Scientist: Which surface of the target does this nanobody cover?

Colleague: A mostly helical patch on an exonuclease domain-containing protein from Methanomicrobiales, where hydrophobic side chains lie beside glutamates and a few basic residues. Every structure and binding effect here is computed, not measured.

Scientist: The target sequence is: MVAEPSGNRGTYLIVDTETTGTLKTGRSPPRLVEIAWLVCDVMGEVLERDNRVIRPDGFTIPVSASRIHGITTGYARRAGVPVREALDALSLAANKSSTIVAHNLRFDLAVIAGEYRRVGVPDPLAAFPGICTMESTSSLCKIRRGSGYKWPTLSELHQTLFSHPYGGAAHRAAGDAEACARCFFALKETGFWERV

The starting nanobody, numbered sequentially rather than by an antibody scheme, is: EVQLVESGGGVVQPGGSLRLSCAASGFTLSDFAVYWYRQAAGIERELIARIAANGKTYYVDSVKGRFTISRDNSENTMYLQMNSLRAEDTGLYYCAARKFIIGTGELIPYWGQGTLVTVSS

Structure prediction before any mutation:
Amino acid sequence: MVAEPSGNRGTYLIVDTETTGTLKTGRSPPRLVEIAWLVCDVMGEVLERDNRVIRPDGFTIPVSASRIHGITTGYARRAGVPVREALDALSLAANKSSTIVAHNLRFDLAVIAGEYRRVGVPDPLAAFPGICTMESTSSLCKIRRGSGYKWPTLSELHQTLFSHPYGGAAHRAAGDAEACARCFFALKETGFWERV
Amino acid sequence: EVQLVESGGGVVQPGGSLRLSCAASGFTLSDFAVYWYRQAAGIERELIARIAANGKTYYVDSVKGRFTISRDNSENTMYLQMNSLRAEDTGLYYCAARKFIIGTGELIPYWGQGTLVTVSS
């Protein structure tokens, strides 16, 4: 009821997606299978959280994808919501936020933009400033690949910060969004994002 | 023993100024990010300002341009200068200090007890 004109206003939209595959040059993005997000204030207090399985419409979920995230076509048809419903809810969350955060942000943005395009609705995240917890943290995690550092997985980043991998529903959107938020706000307390 | 102690609250007229202090004992404040919160009666505590360990500052829109957070490391104290005060600035003001330890995952939080600011018309 009370308007939030200052300190309790959402600042960060933390997002994770599960999909039918990977990005391929010159092809449409993979289809959204699950999405989760948190709306957080500047301190990392969670103001809002949501998690939606997406009903596949005109596609199936490959076994190679479902082996990773555990969401089969049959389950998603039974339990999922129409993609437009999930996108409408995401648009409301975006209105409460000013910065998007994800582990591998470019991937999640491409998948989400593809779904907005398919339903003919403007993507509210298209102009958002973004922070990627994957690309920005290679030098922090210092995991060698060739002459440089690889992009860390979310578990590797979590291990670097907390000395253990995150538990719970790894490879499901809600658990991954929560872990991403923990990593992002932990680094925020150190001033990391102000230096990058 | 670890403490944060706020001081400098009081009664002030609209348009006036106050300077709040937050003195730390038992730890080195310069290693911490420091925050000011405000709590009006019957409302949840809201963040109003932050100064990171590296000195970078943040303000919510309602106080930007009127309030200034700063620290004096030689006195192990940080401050909130409040200018152009309004009736809606009335409330209990808390400082907090937080530090995250990379590698162990420990977040150390310290809170003060609060100092009351009343802007009377």

In the binder's CDR2, Ala52 only grazes target Glu194. What does Ala52Lys do?

Colleague: It gives a poorer predicted binder, with no reliable placement on the target. Lysine could complement the glutamate's charge, but there is probably too little room for it.

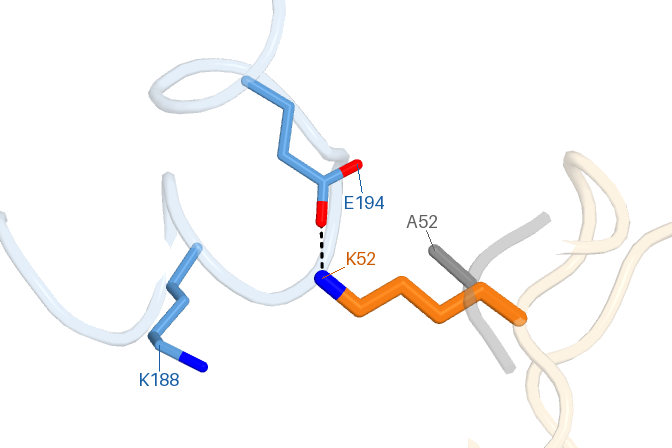
Ala52Lys with target Lys188 and Glu194, showing the old side chain in gray, the new in orange and target residues in blue. Each close-up shows one of several predicted models, with close polar atoms joined by dashes; the text goes by what most predictions agree on, which may be fewer bonds.

Scientist: In CDR3, the backbone of Gly103 hydrogen-bonds to target Ser163 and to the backbones of Thr160 and Leu161. What about Gly103Leu?

Colleague: The calculation disfavors it and settles on no clear binding mode. Glycine allows close approach and unusual backbone angles, which those bonds may require.

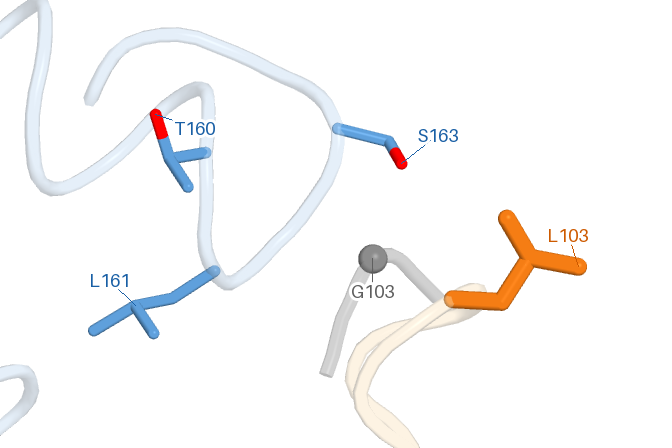
Gly103Leu laid onto the starting design's pose, with target Thr160, Leu161 and Ser163.

Scientist: Phe100, also in CDR3, rests against target Leu161, Phe162, Ala186 and Thr190. How does Phe100Tyr fare?

Colleague: The predicted effect is negative, and the modelled complex becomes uncertain. Tyrosine adds only a hydroxyl, but burying it in this largely nonpolar site would likely strip away its water without adequate compensation.

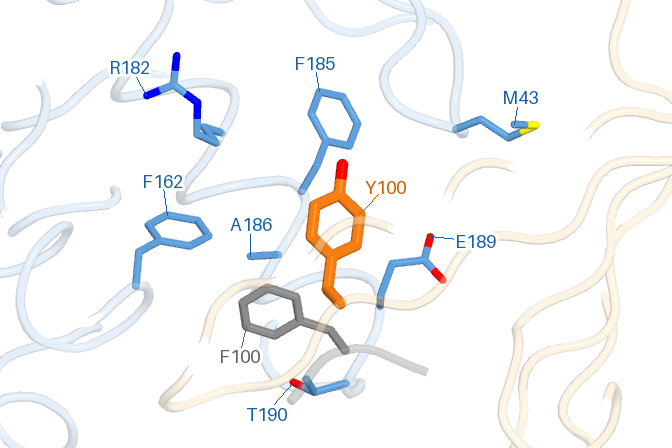
Phe100Tyr among target residues including Phe162, Ala186, Glu189 and Thr190.

Scientist: Nearby, binder Ile102 contacts target Leu161 and Thr190. What happens with Ile102Pro?

Colleague: That variant is disfavored too, with no dependable pose. Proline offers less hydrophobic reach and constrains the backbone, perhaps disturbing the bonds made by the adjacent Gly103.

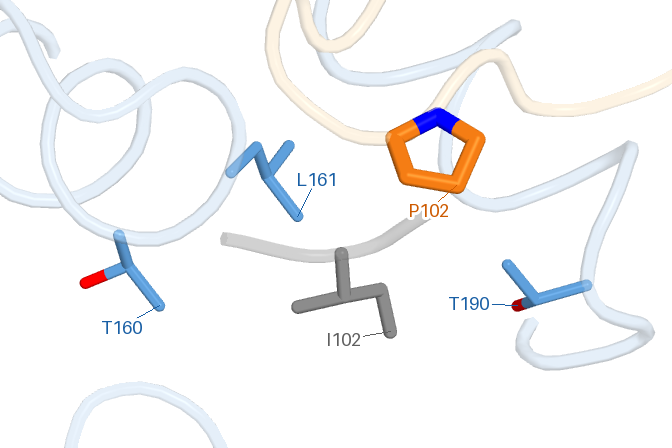
Ile102Pro superimposed on the starting design's pose, with target Thr160, Leu161 and Thr190.

Scientist: Gly105 in CDR3 shares a main-chain hydrogen bond with target Leu161. And Gly105Glu?

Colleague: It is a poorer predicted binder, so the starting design remains the current lead. Its contacts are too uncertain to read, but a charged side chain may sit badly where the loop runs so near hydrophobic target residues.

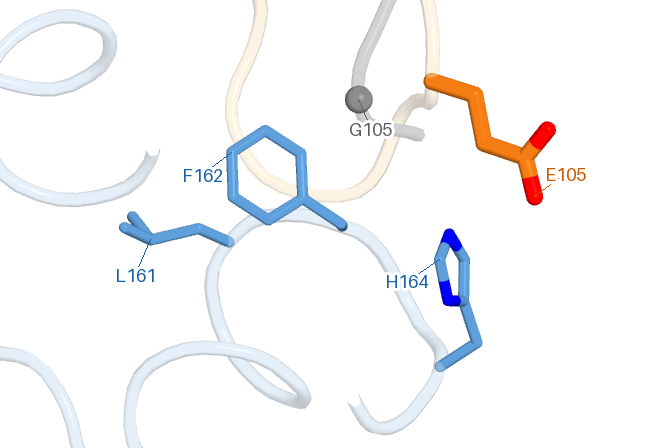
Gly105Glu with target Leu161, Phe162 and His164.

Scientist: Back in CDR2, Asn54 brushes target Gly191 and Glu194. What does Asn54Arg give?

Colleague: A better predicted binder, which becomes the current lead. Arg54 lies against target Arg195. Both are positive, but arginines can stack their flat ends, and the added contact plausibly outweighs the repulsion.

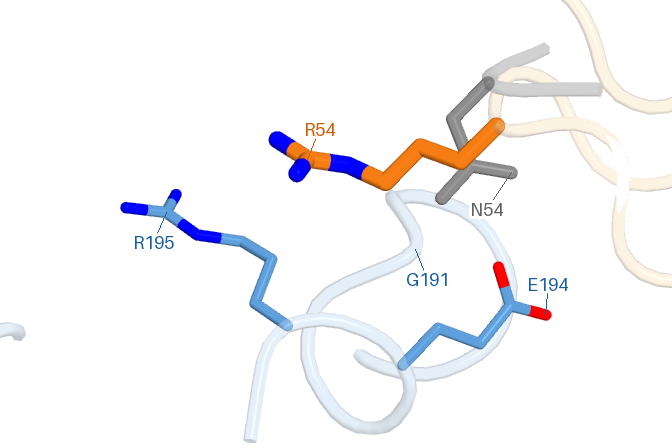
Asn54Arg with target Gly191, Glu194 and Arg195.

Scientist: With Arg54 in place, binder Ala52 still makes only slight contact with target Glu194. What about Ala52Gly?

Colleague: The calculation strongly favors it, and Gly52 joins Arg54 in the current lead. Glycine itself hardly meets the target, but the backbones of binder Ala53 and Arg54 now hydrogen-bond to Glu194, and Arg54 also packs against it. Binder Arg98 loses its salt bridge to target Glu189. Removing the methyl group probably lets CDR2 settle around Glu194, consistent with lysine being too bulky here.

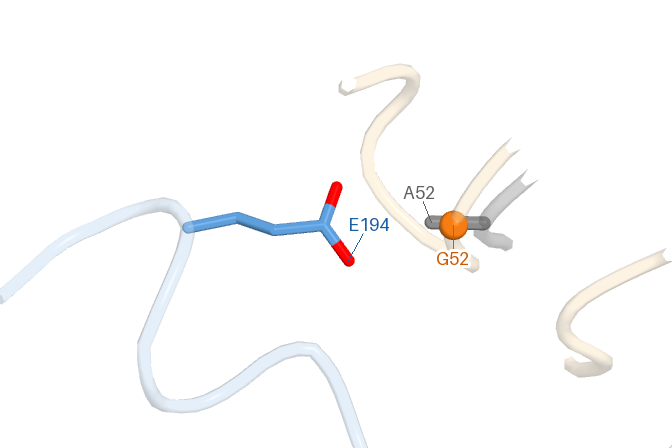
Ala52Gly with target Glu194.

Scientist: Binder Arg54 now touches target Gly191, Glu194 and Arg195. What if Arg54Asn restores the asparagine while Gly52 stays?

Colleague: The predicted effect is strongly negative, so arginine is kept. Asn54 contacts and hydrogen-bonds to Glu194, but the backbones of binder Ala53 and Gly55 lose their bonds to it. Target Glu189 also trades its salt bridge with binder Arg50 for one with Arg98. Arginine's longer reach seems to help hold the whole loop in place.

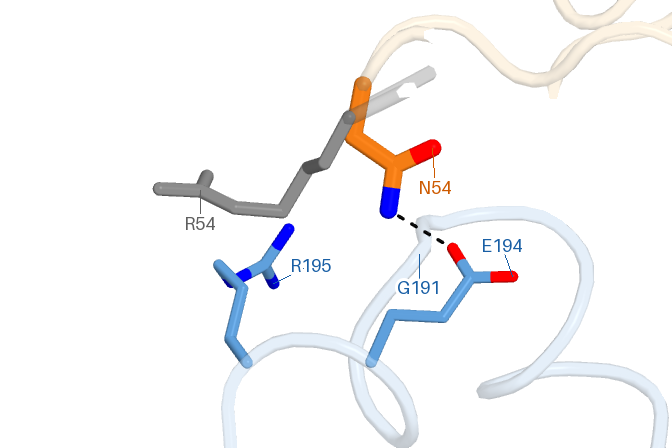
Arg54Asn with target Gly191, Glu194 and Arg195.

Scientist: Lys99 in CDR3 scarcely reaches target Glu189. How does Lys99Pro do?

Colleague: It is a far poorer predicted binder, and no trustworthy complex emerges. So faint a contact cannot readily explain that. Proline removes a backbone NH and restricts the chain, which may misplace the neighboring Phe100.

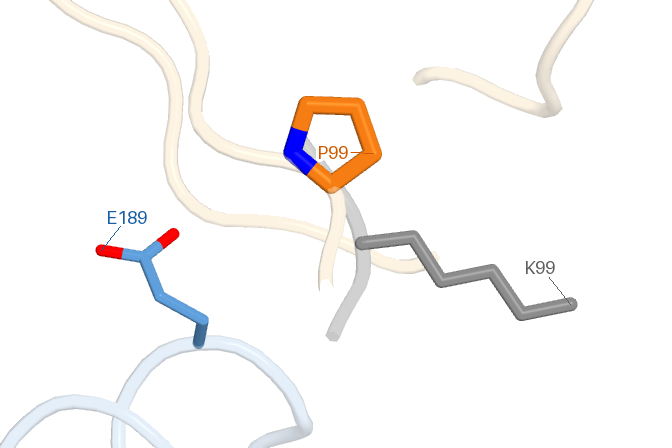
Lys99Pro with target Glu189.

Scientist: Tyr58 in CDR2 leans on target Val42. What is the effect of Tyr58Leu?

Colleague: The calculation heavily disfavors it. Leucine still touches Val42, but binder Phe100 loses its packing and main-chain hydrogen bond with target Glu189, while binder Arg98 regains its salt bridge there. A branched side chain may seat the nanobody differently from a flat ring, so hydrophobicity alone seems insufficient.

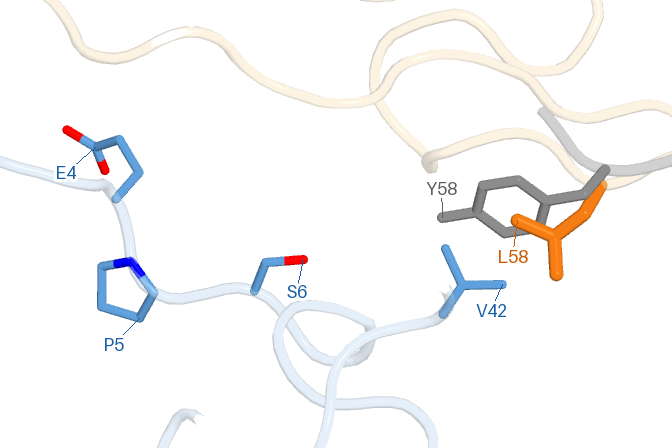
Tyr58Leu with target Glu4, Pro5, Ser6 and Val42.

Scientist: In CDR1, Tyr35 sits against target Met43 and hydrogen-bonds to Glu189. What about Tyr35Trp?

Colleague: That is a much poorer predicted binder. Tryptophan keeps the Met43 contact but not the hydrogen bond. Target Glu189 also loses its main-chain bond to binder Phe100 and its contact with Leu107, while binder Arg98 gains packing and a salt bridge with it. The larger ring likely crowds this part of the interface.

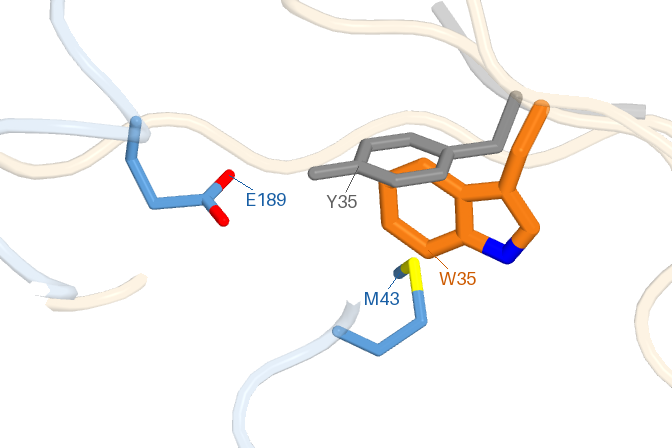
Tyr35Trp with target Met43 and Glu189.

Scientist: Thr104 in CDR3 skims target Leu161, Phe162 and Ser163. And Thr104His?

Colleague: The predicted effect is negative, leaving the current lead unchanged. Histidine only brushes Leu161 and Ser163, and binder Phe100 again loses its contacts with target Glu189. The ring may shift the loop while adding little of its own.

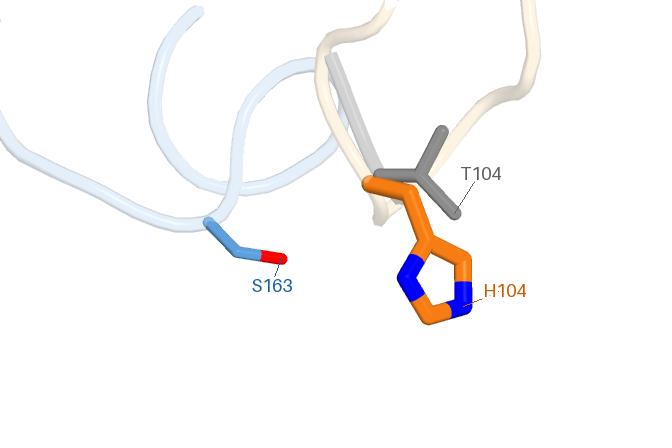
Thr104His with target Ser163.

Scientist: Ala53 in CDR2 bonds to target Glu194 through its backbone. What does Ala53Val do?

Colleague: It is favored by the calculation, and the current lead now carries Val53 as well. Valine keeps the backbone bond and adds packing against target Thr190, probably filling a small gap. At target Glu189, binder Arg98 gains a salt bridge and Phe100 loses its contacts. That exchange also accompanies Tyr58Leu, so the new packing is the likelier reason.

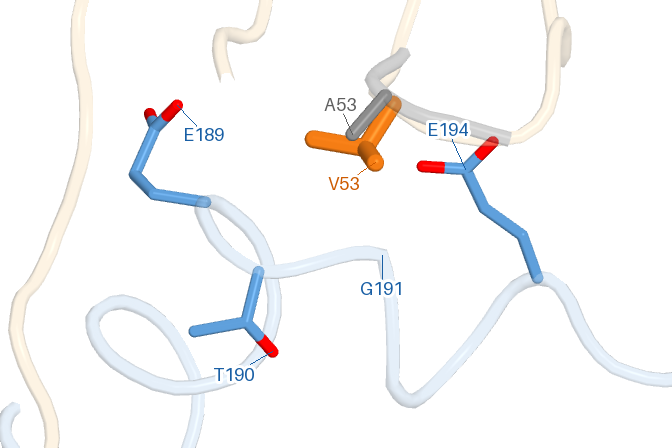
Ala53Val with target Glu189, Thr190, Gly191 and Glu194.

Scientist: Binder Tyr58 still rests on target Val42 in this lead. How does Tyr58Gly compare?

Colleague: It is disfavored, so tyrosine stays. Glycine makes no lasting contact with the target, although binder Arg50 picks up packing against target Lys188. Together with the leucine variant, this suggests that the ring provides useful support.

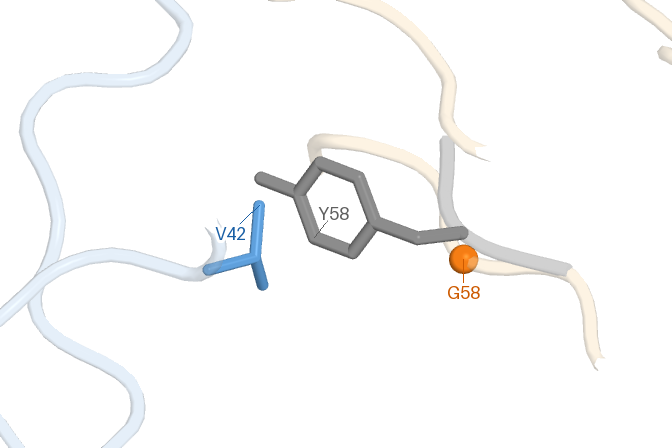
Tyr58Gly with target Val42.

Scientist: And Tyr35His, where the binder's tyrosine still touches target Met43 and bonds to Glu189?

Colleague: The predicted effect is about neutral, and the current lead keeps tyrosine. Histidine retains the Met43 contact without the Glu189 bond, and binder Arg50 loses its hydrogen bond to the backbone of target Lys188. Since histidine and tryptophan both lack the Glu189 bond, size is the more plausible problem with tryptophan, though the two mutations sit in different leads.

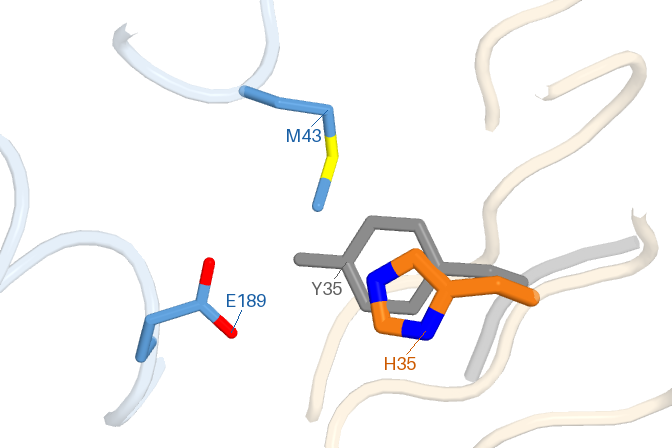
Tyr35His with target Met43 and Glu189.

Scientist: Which design ranks highest overall?

Colleague: The one combining Ala52Gly, Ala53Val and Asn54Arg. It is a far better predicted binder than the start, with a confidently modelled interface.

Its sequence is: EVQLVESGGGVVQPGGSLRLSCAASGFTLSDFAVYWYRQAAGIERELIARIGVRGKTYYVDSVKGRFTISRDNSENTMYLQMNSLRAEDTGLYYCAARKFIIGTGELIPYWGQGTLVTVSS

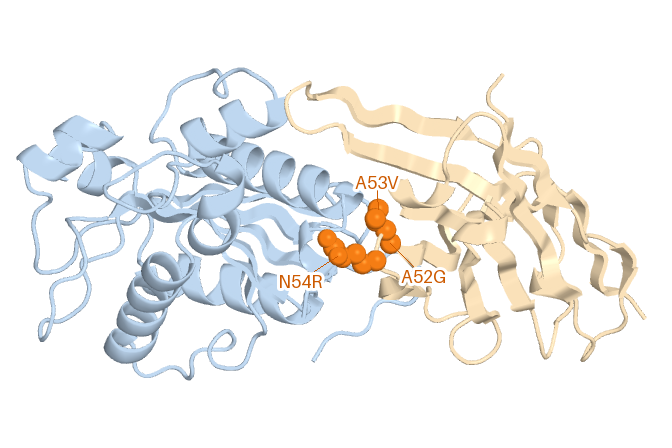
The whole final complex, with the target in pale blue, the binder in pale orange and the side chains that differ from the start as orange spheres.

Scientist: So what does this target want from a binder?

Colleague: The predictions favor a CDR3 that sets nonpolar Phe100 and Ile102 against the patch around target Leu161 and Thr190, with glycines at binder positions 103 and 105 pairing with the target backbone. In CDR2, they favor a loop whose backbone gathers around target Glu194, with glycine at 52, a compact hydrophobic valine at 53 for target Thr190, and arginine at 54 reaching target Gly191 and Arg195. Rings are preferred over target Val42 and Met43: tyrosine at binder position 58, and tyrosine or histidine at 35.

In the binder, they disfavor long side chains at 52, 103 and 105, proline at 99 or 102, an added hydroxyl at 100, histidine at 104, tryptophan at 35, and loss of the ring at 58.